# Tuning a nanobody against an ACT domain-containing protein

The target was an ACT domain-containing protein from Alphaproteobacteria, possibly a single domain of it: MAGTLFGGKKPRIVEINGVPIEAELNPFMLFVCNQDKPGFIGSLGVTLGNAGVNIASFNLGRTAPGADAIALVSLDQVVGADVLEKVRALPHVTQVMPLRF

The starting binder was a 119-residue nanobody (VHH): QVQLAETGGGLVQPGGARTLSCAASESVSRFVYVGWYRQAPGKPRELVAEIFRDGETNYGDSLKGRFTISRDNAANTVNLQMNNLAPEDTALYYCNAILLEGRKLNIYWGQGTQVTVSS

Structure prediction before any mutation:
């Protein structure tokens, strides 16, 4: 079944590309790969906030300490290319993808 | 393991048109997301067009109107129609797809197909 919202329970994922992560699937999400460095969460939050994009939830995963990490962020709206470009320009960010469920 | 294969690249003159096709080893109707990206030498990879399972589409800045993404379930491809090509469109074009299987999300990339716009 595709990641859609049904009934009173939202679908949850436990893994993205082999990386453990616990997240509810929501209609508008952002997938971010990063180098697991301090300040990433703050920088992402400020970038999205400055663009007027609300964050509904923020979930993190990684395979091991010091390894690359992932973030799966629930948003209240679709993110445009200009905002994606700003997120991609953040320090230590390696991949940014909008997701819709 | 899903495999993606891009075809349709090549040399084209300015003002020309091309259709790129992304074929998949999995039914394209099962993907929650398919995107076309491009990367020119020395530049970051950028979004060209994307299509979601519900049929909604988005395009990179200033590409809407010239480029059209569509899903062809009969051919089992996701296609990128490119019109009025210019030298700035020269790049390696990649197909990207996302599959949700149970509680796991898997992201796949193709190897890319080169489009070169030159007179």
């Amino acid at each position: 079944m595709a990641g859609t919202l049904f009934g009173g329970k939202k679908p949850r994922i436990v893994e993205i590309n082999g990386v453990p992560i616990e997240a509810e699937l929501n209609p508008f999400m952002l997938f971010v790969c990063n180098q697991d460095k301090p300040g990433f969460i703050g920088s992402l939050g400020v970038t999205l906030g400055n663009a007027g994009v609300n964050i509904a939830s923020f979930n993190l995963g990684r395979t091991a300490p010091g390894a690359d990490a992932i973030a799966l962020v629930s948003l209240d709206q679709v993110v445009g290319a200009d905002v994606l470009e700003k997120v991609r320009a953040l320090p230590h960010v390696t991949q940014v993808m909008p997701l819709r469920f | 393991q899903v495999q993606l294969a891009e075809t349709g690249g090549g040399l084209v003159q300015p003002g020309g048109a091309r259709t790129l096709s992304c074929a998949a080893s999995e039914s394209v109707s099962r993907f929650v997301y398919v995107g076309w990206y491009r990367q020119a030498p020395g530049k970051p990879r950028e979004l060209v067009a994307e299509i979601f399972r519900d049929g909604e589409t988005n395009y990179g800045d200033s590409l809407k109107g010239r480029f059209t993404i569509s899903r062809d379930n009969a051919a089992n491809t996701v296609n990128l129609q490119m019109n009025n090509l210019a030298p700035e469109d020269t790049a390696l074009y990649y197909c990207n797809a996302i599959l949700l299987e149970g509680r796991k999300l898997n992201i796949y990339w193709g190897q890319g197909t080169q489009v070169t716009v030159s007179s």

The site combined a target loop, R12 to N17, with strands carrying the hydrophobic F31, M97 and L99 and the positively charged R100. The binder's CDR3 ran along the loop through backbone hydrogen bonds and laid I98 and I107 against the hydrophobic patch. In CDR2, D54 and E56 formed salt bridges with target R100.

Numbering is sequential along each chain and follows no antibody scheme. Every structure and outcome here reflects a computed picture of the interface, with nothing measured in a lab.

## 1. V32T, E56T and L100F

This combination was predicted to bind worse than the starting design. Binder T32 settled against target F101, and F100 reached target I13 as well as L25. However, neutral T56 could only rest against target R100, where glutamate had formed a salt bridge. The added packing did not yield a better design, though no single mutation could be blamed.

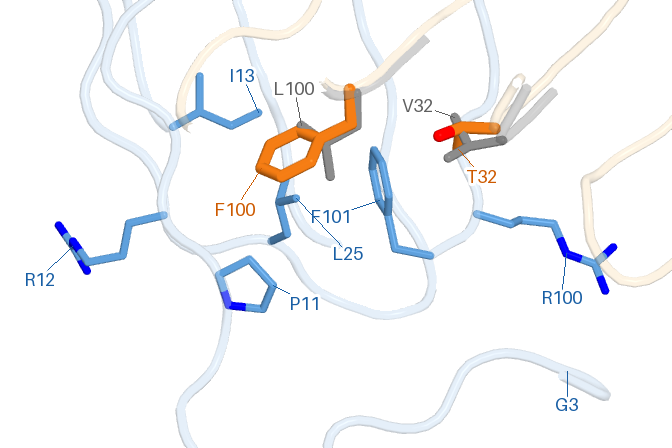
L100F and V32T near target I13, L25 and F101, with old side chains in gray, new ones in orange and target residues in blue. These views use one predicted model apiece and draw its polar contacts as dashes; the text goes by what most predictions agree on, which may be fewer bonds.

## 2. I98L and I107Q

Together, these mutations were expected to enhance affinity greatly, and both entered the baseline, the best design so far. Binder L98 kept its contacts with target M97 and L99 and added F31. Q107 gave up isoleucine's packing, retained the backbone hydrogen bond to target N17, and gained a hydrogen bond to target Q95.

Binder Y37 also engaged Q95 and Y33 reached target L99, while L105 left target F101. Leucine may have taken over the hydrophobic patch while glutamine supplied a polar partner at its edge.

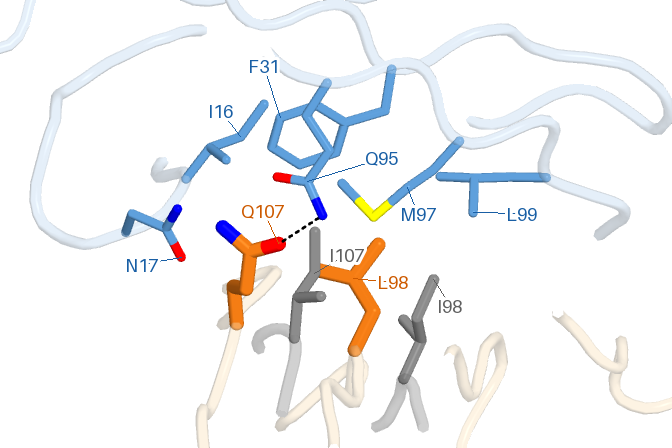
I107Q and I98L beside target N17, F31, Q95, M97 and L99.

## 3. E56Q and Q107Y

The variant was predicted to bind worse and was dropped. Binder Q56 replaced the salt bridge to target R100 with a hydrogen bond. Y107 spread over target I16, N17, F31 and M97 but lost the bond to Q95, and binder Y33, Y37 and L98 each lost some packing. The larger ring may have unsettled its neighbours.

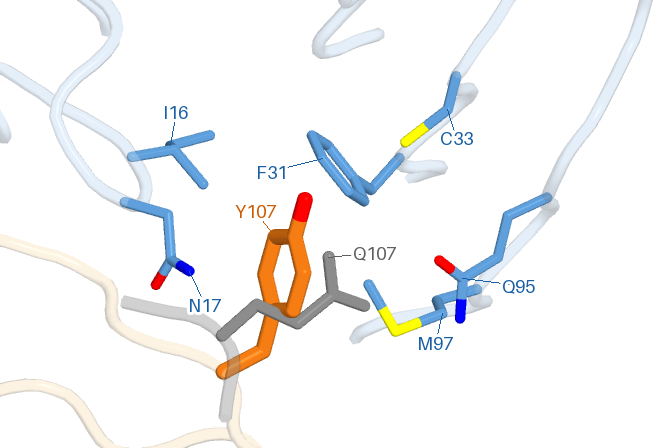
Q107Y among target I16, N17, F31, Q95 and M97.

## 4. V32I, E56D and L105I

These conservative mutations were expected to enhance affinity and were all carried forward. Binder I32 reached target L99 in addition to F101. The shorter D56 kept the salt bridge to target R100 and also lay against it. I105 preserved the backbone bonds to target E15 and N17, while its side chain touched I13 and I16 instead of I16 and F31. A closer fit was plausible, but the credit could not be divided.

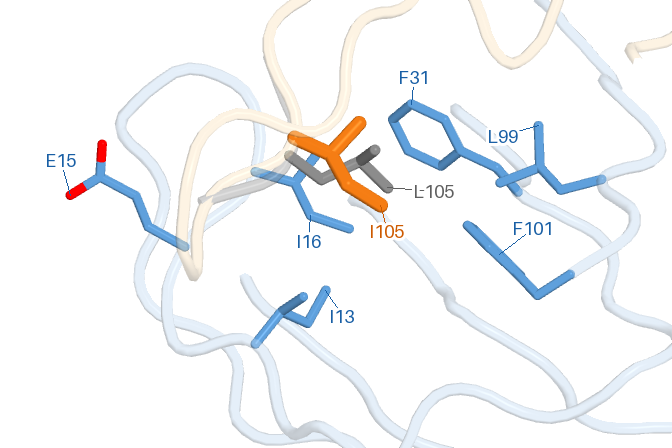
L105I with target I13, E15, I16 and F31.

## 5. N106D and Q107I

Predicted binding became far worse, so the baseline stood. Binder N106 had only grazed target N17, whereas D106 put a negative charge near target E15. I107 lay against target I16, N17 and F31, but both it and binder Y37 lost their hydrogen bonds to Q95. Charge repulsion and the loss of those polar contacts could each have contributed.

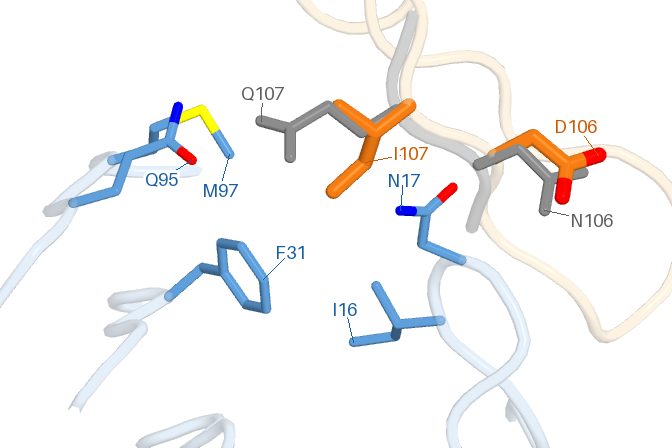
Q107I and N106D near target I16, N17, F31 and Q95.

## 6. D54W and I105W

The double tryptophan variant was predicted to bind far worse and was discarded. In the baseline, binder D54 paired with target R100 and I105 fitted against target I13 and I16. The variant could not be placed reliably, leaving no new contacts to interpret. Removing the charge or crowding the loop might have been responsible.

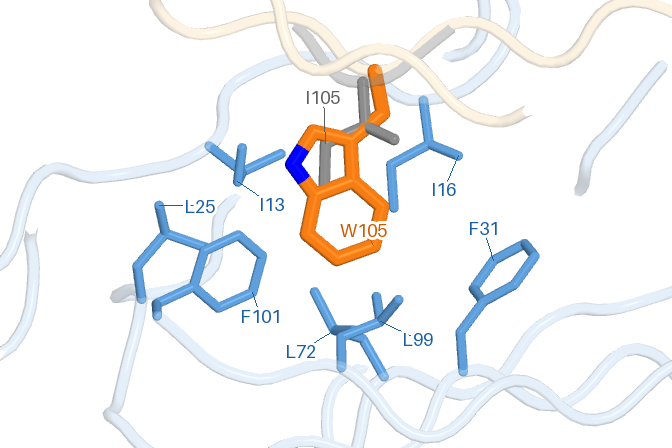
I105W with target I13, I16, L25, F31 and F101.

## 7. Y33H, L98V and N106S

A large reduction in affinity was expected from this set, and none of it was kept. The smaller binder residues H33 and V98 still touched target M97, but both lost L99, and V98 also lost F31. S106 remained marginal, like the asparagine. Thinner coverage of the hydrophobic patch seemed the likeliest cause, although binder Y37 and L100 also changed their packing.

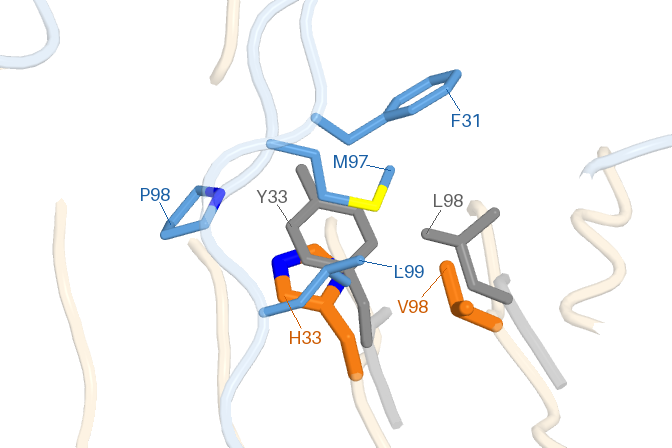
Y33H and L98V facing target F31, M97 and L99.

## 8. Y33W and N96H

This pair was predicted to bind worse than the baseline. Despite its size, binder W33 touched target M97 without reaching L99. H96 preserved asparagine's hydrogen bond to target Q95, yet binder Y37 lost its hold on Q95, and D61 came away from target E85. The bulkier side chains may have disturbed the surrounding fit.

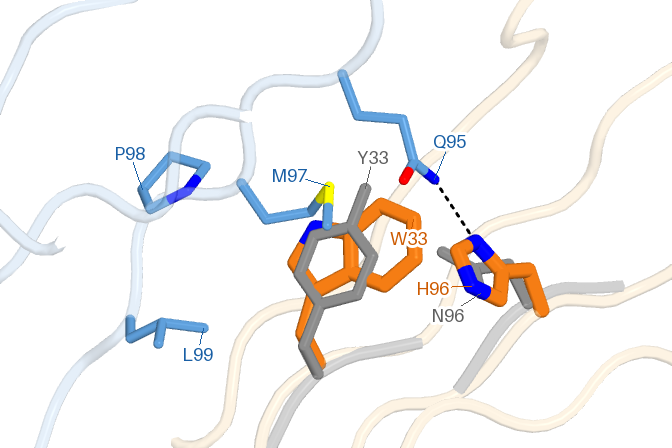
Y33W and N96H alongside target Q95, M97 and L99.

## 9. F52L

On its own, F52L was expected to enhance affinity, and it joined the baseline. Leucine touched target P98 and R100, just as phenylalanine had. Nearby, packing against R100 shifted from binder D56 to D54. A smaller side chain may have let the arginine settle more comfortably, but the contacts did not clearly explain the gain.

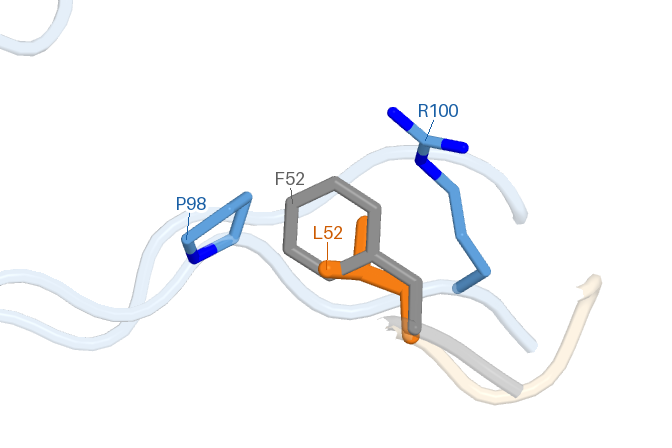
F52L next to target P98 and R100.

## 10. N106R

Predicted affinity was essentially unchanged by N106R, so asparagine stayed. Both residues merely brushed target N17. A positive charge might have seemed a good match for target E15, but no salt bridge appeared.

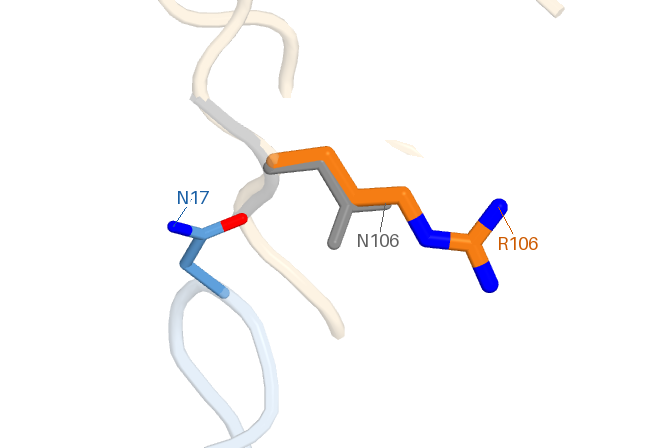
N106R beside target N17.

## 11. I105D

With I105D alone, the nanobody was predicted to bind far worse, and isoleucine was retained. It had covered target I13 and I16 while its backbone paired with E15 and N17. The aspartate variant had no dependable binding arrangement. Aspartate has the same backbone groups, so the likely problem was the cost of burying a charge against hydrophobic side chains.

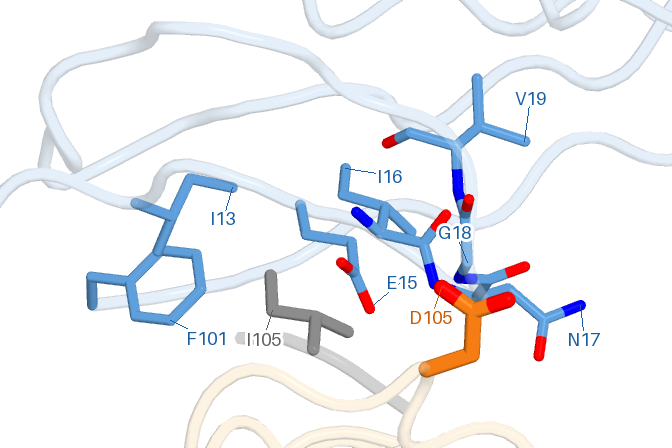
I105D laid onto the earlier design's pose, near target I13, E15, I16 and N17.

## 12. Y33V and N96Y

These mutations were expected to reduce affinity sharply and were not adopted. Binder V33 lost target L99, while Y96 exchanged the hydrogen bond to target Q95 for contact with M97. Farther away, binder L47 and E50 disengaged from target R88, and E50 also left P98. A new salt bridge from binder D61 to R88 apparently did not compensate.

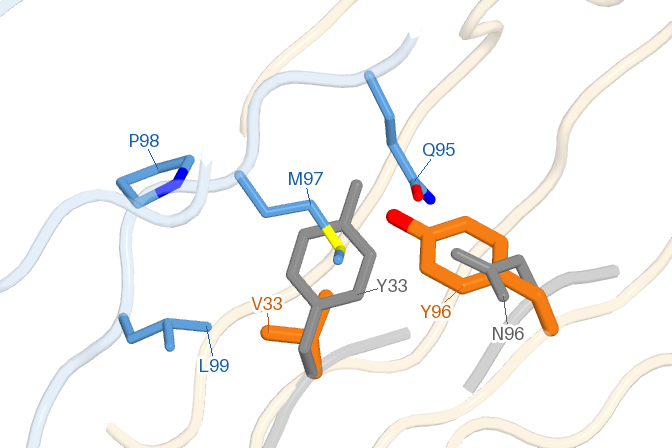
Y33V and N96Y with target Q95, M97, P98 and L99.

## 13. L100W and R103K

The variant was predicted to bind about as well as the baseline, which remained in place. Binder W100 added target P11 and F101 to its contact with L25, and binder R53 and I105 gained packing too. K103 reproduced arginine's contacts with target V14, including a backbone hydrogen bond that needs no particular side chain. More contact brought no evident benefit.

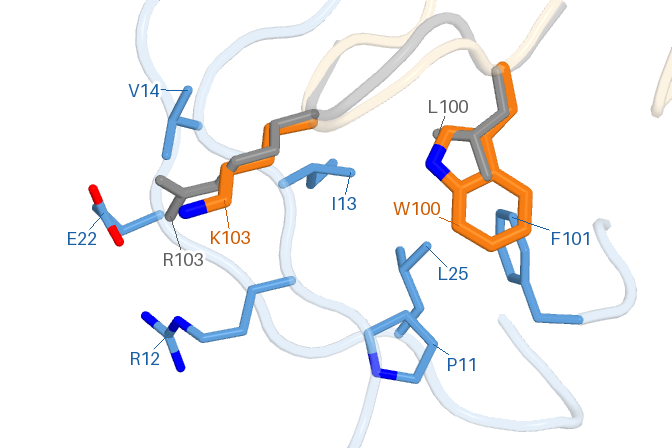
R103K and L100W near target P11, V14, L25 and F101.

## 14. E50D and L52F

This step was predicted to make binding far worse, and neither mutation was kept. Binder E50 had formed a salt bridge with target R88 and rested on P98. D50, a methylene shorter, lost the bridge and scarcely reached P98. F52 still touched target P98 and R100, but binder D54 stopped packing against R100. Since L52F undid step 9, it probably explained part of the decline, with the shortened acid adding to it.

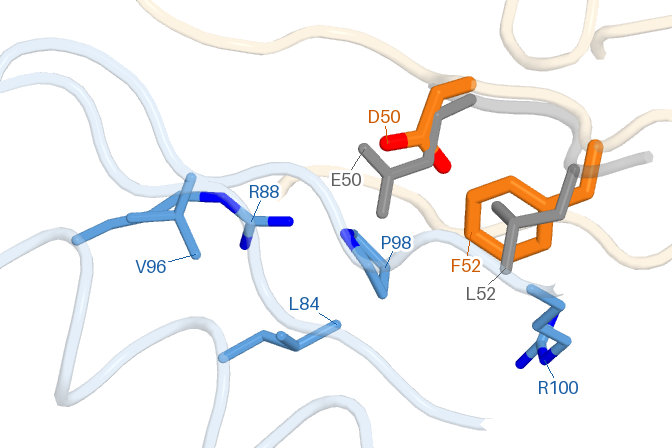
L52F and E50D with target R88, P98 and R100.

## 15. D56S

No appreciable change in affinity was expected from D56S, and the baseline kept aspartate. Serine lost the salt bridge to target R100 and made no lasting contact in its place. That bridge therefore looked dispensable here, perhaps because binder D54 already paired with R100. This also cautioned against blaming position 56 for steps 1 and 3.

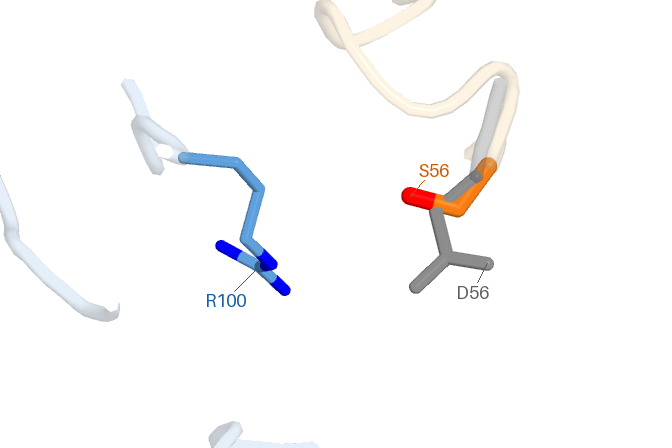
D56S near target R100.

## 16. I105K and Q107S

The nanobody was predicted to bind far worse with this pair, which was rejected. It also adopted a different pose. Binder K105 had no stable contact with the target, and S107, without the bond to target Q95, only skimmed target G45 and V46. As in step 11, a charge at 105 may have dislodged CDR3, although the shorter serine could have contributed.

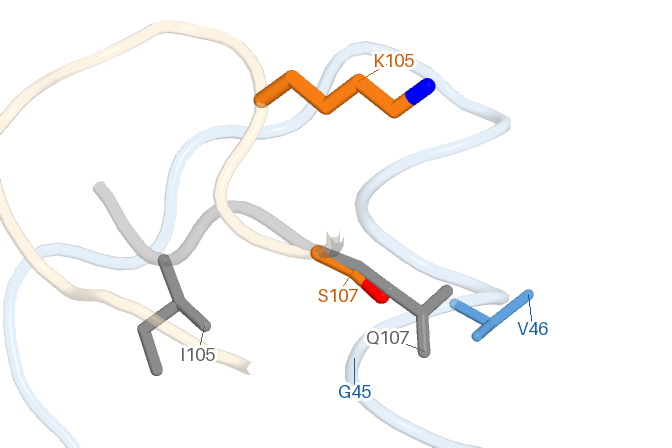
I105K and Q107S, with the old binder laid onto the new pose and target G45 and V46 drawn.

## 17. N96H and I105L

These mutations were expected to reduce affinity, leaving the baseline unchanged. Binder H96 kept a hydrogen bond to target Q95 and added contact with M97, but binder Q107 lost its own bond to Q95. L105 maintained the backbone pairing while trading target I13 for F31. As in step 8, histidine at 96 coincided with another residue releasing Q95, though it was never tested alone.

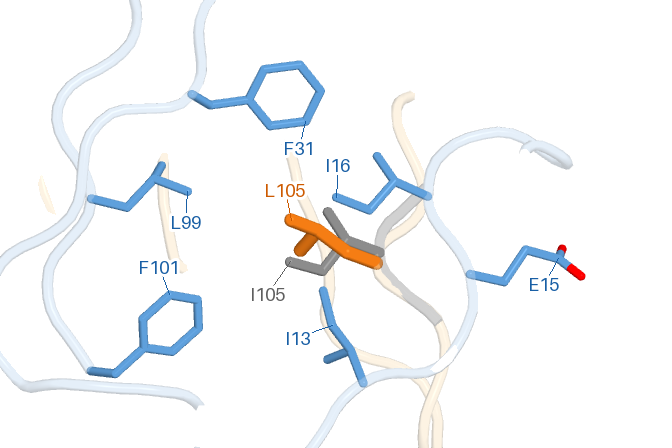
I105L among target I13, E15, I16 and F31.

## The best design and what this target wants

The best design came from step 9 and carried V32I, F52L, E56D, I98L, L105I and I107Q. It was predicted to bind far better than the start, with a confidently modelled interface.

Its sequence was: QVQLAETGGGLVQPGGARTLSCAASESVSRFIYVGWYRQAPGKPRELVAEILRDGDTNYGDSLKGRFTISRDNAANTVNLQMNNLAPEDTALYYCNALLLEGRKINQYWGQGTQVTVSS

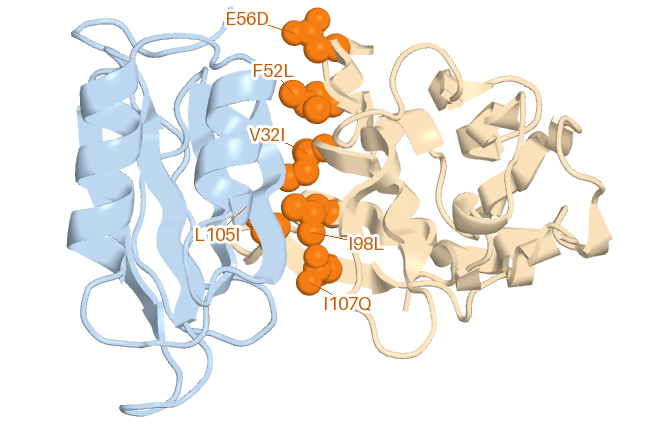
The whole final complex, with the target in pale blue, the binder in pale orange and side chains that differ from the start as orange spheres.

The predictions favored a medium-sized hydrophobic residue at binder position 105, with isoleucine covering target I13 and I16 while the CDR3 backbone paired with the loop. Binder L98 and Y33 suited the patch formed by target F31, M97 and L99. At its edge, target Q95 was best served by the polar binder residues Y37, N96 and Q107.

Around the target's arginines, the favored design had binder E50 long enough to reach R88, and D54 and L52 against R100. Binder positions 56, 100, 103 and 106 each tolerated at least one substitution with little predicted effect.

The clearest thing to avoid was a charge at binder position 105. The predictions also disfavored designs with tryptophan at 54 and 105, hydrophobic or aromatic residues at 107, rings at 96, replacements for Y33, shorter side chains at 50 or 98, or an acid at 106, although that evidence came from combined mutations.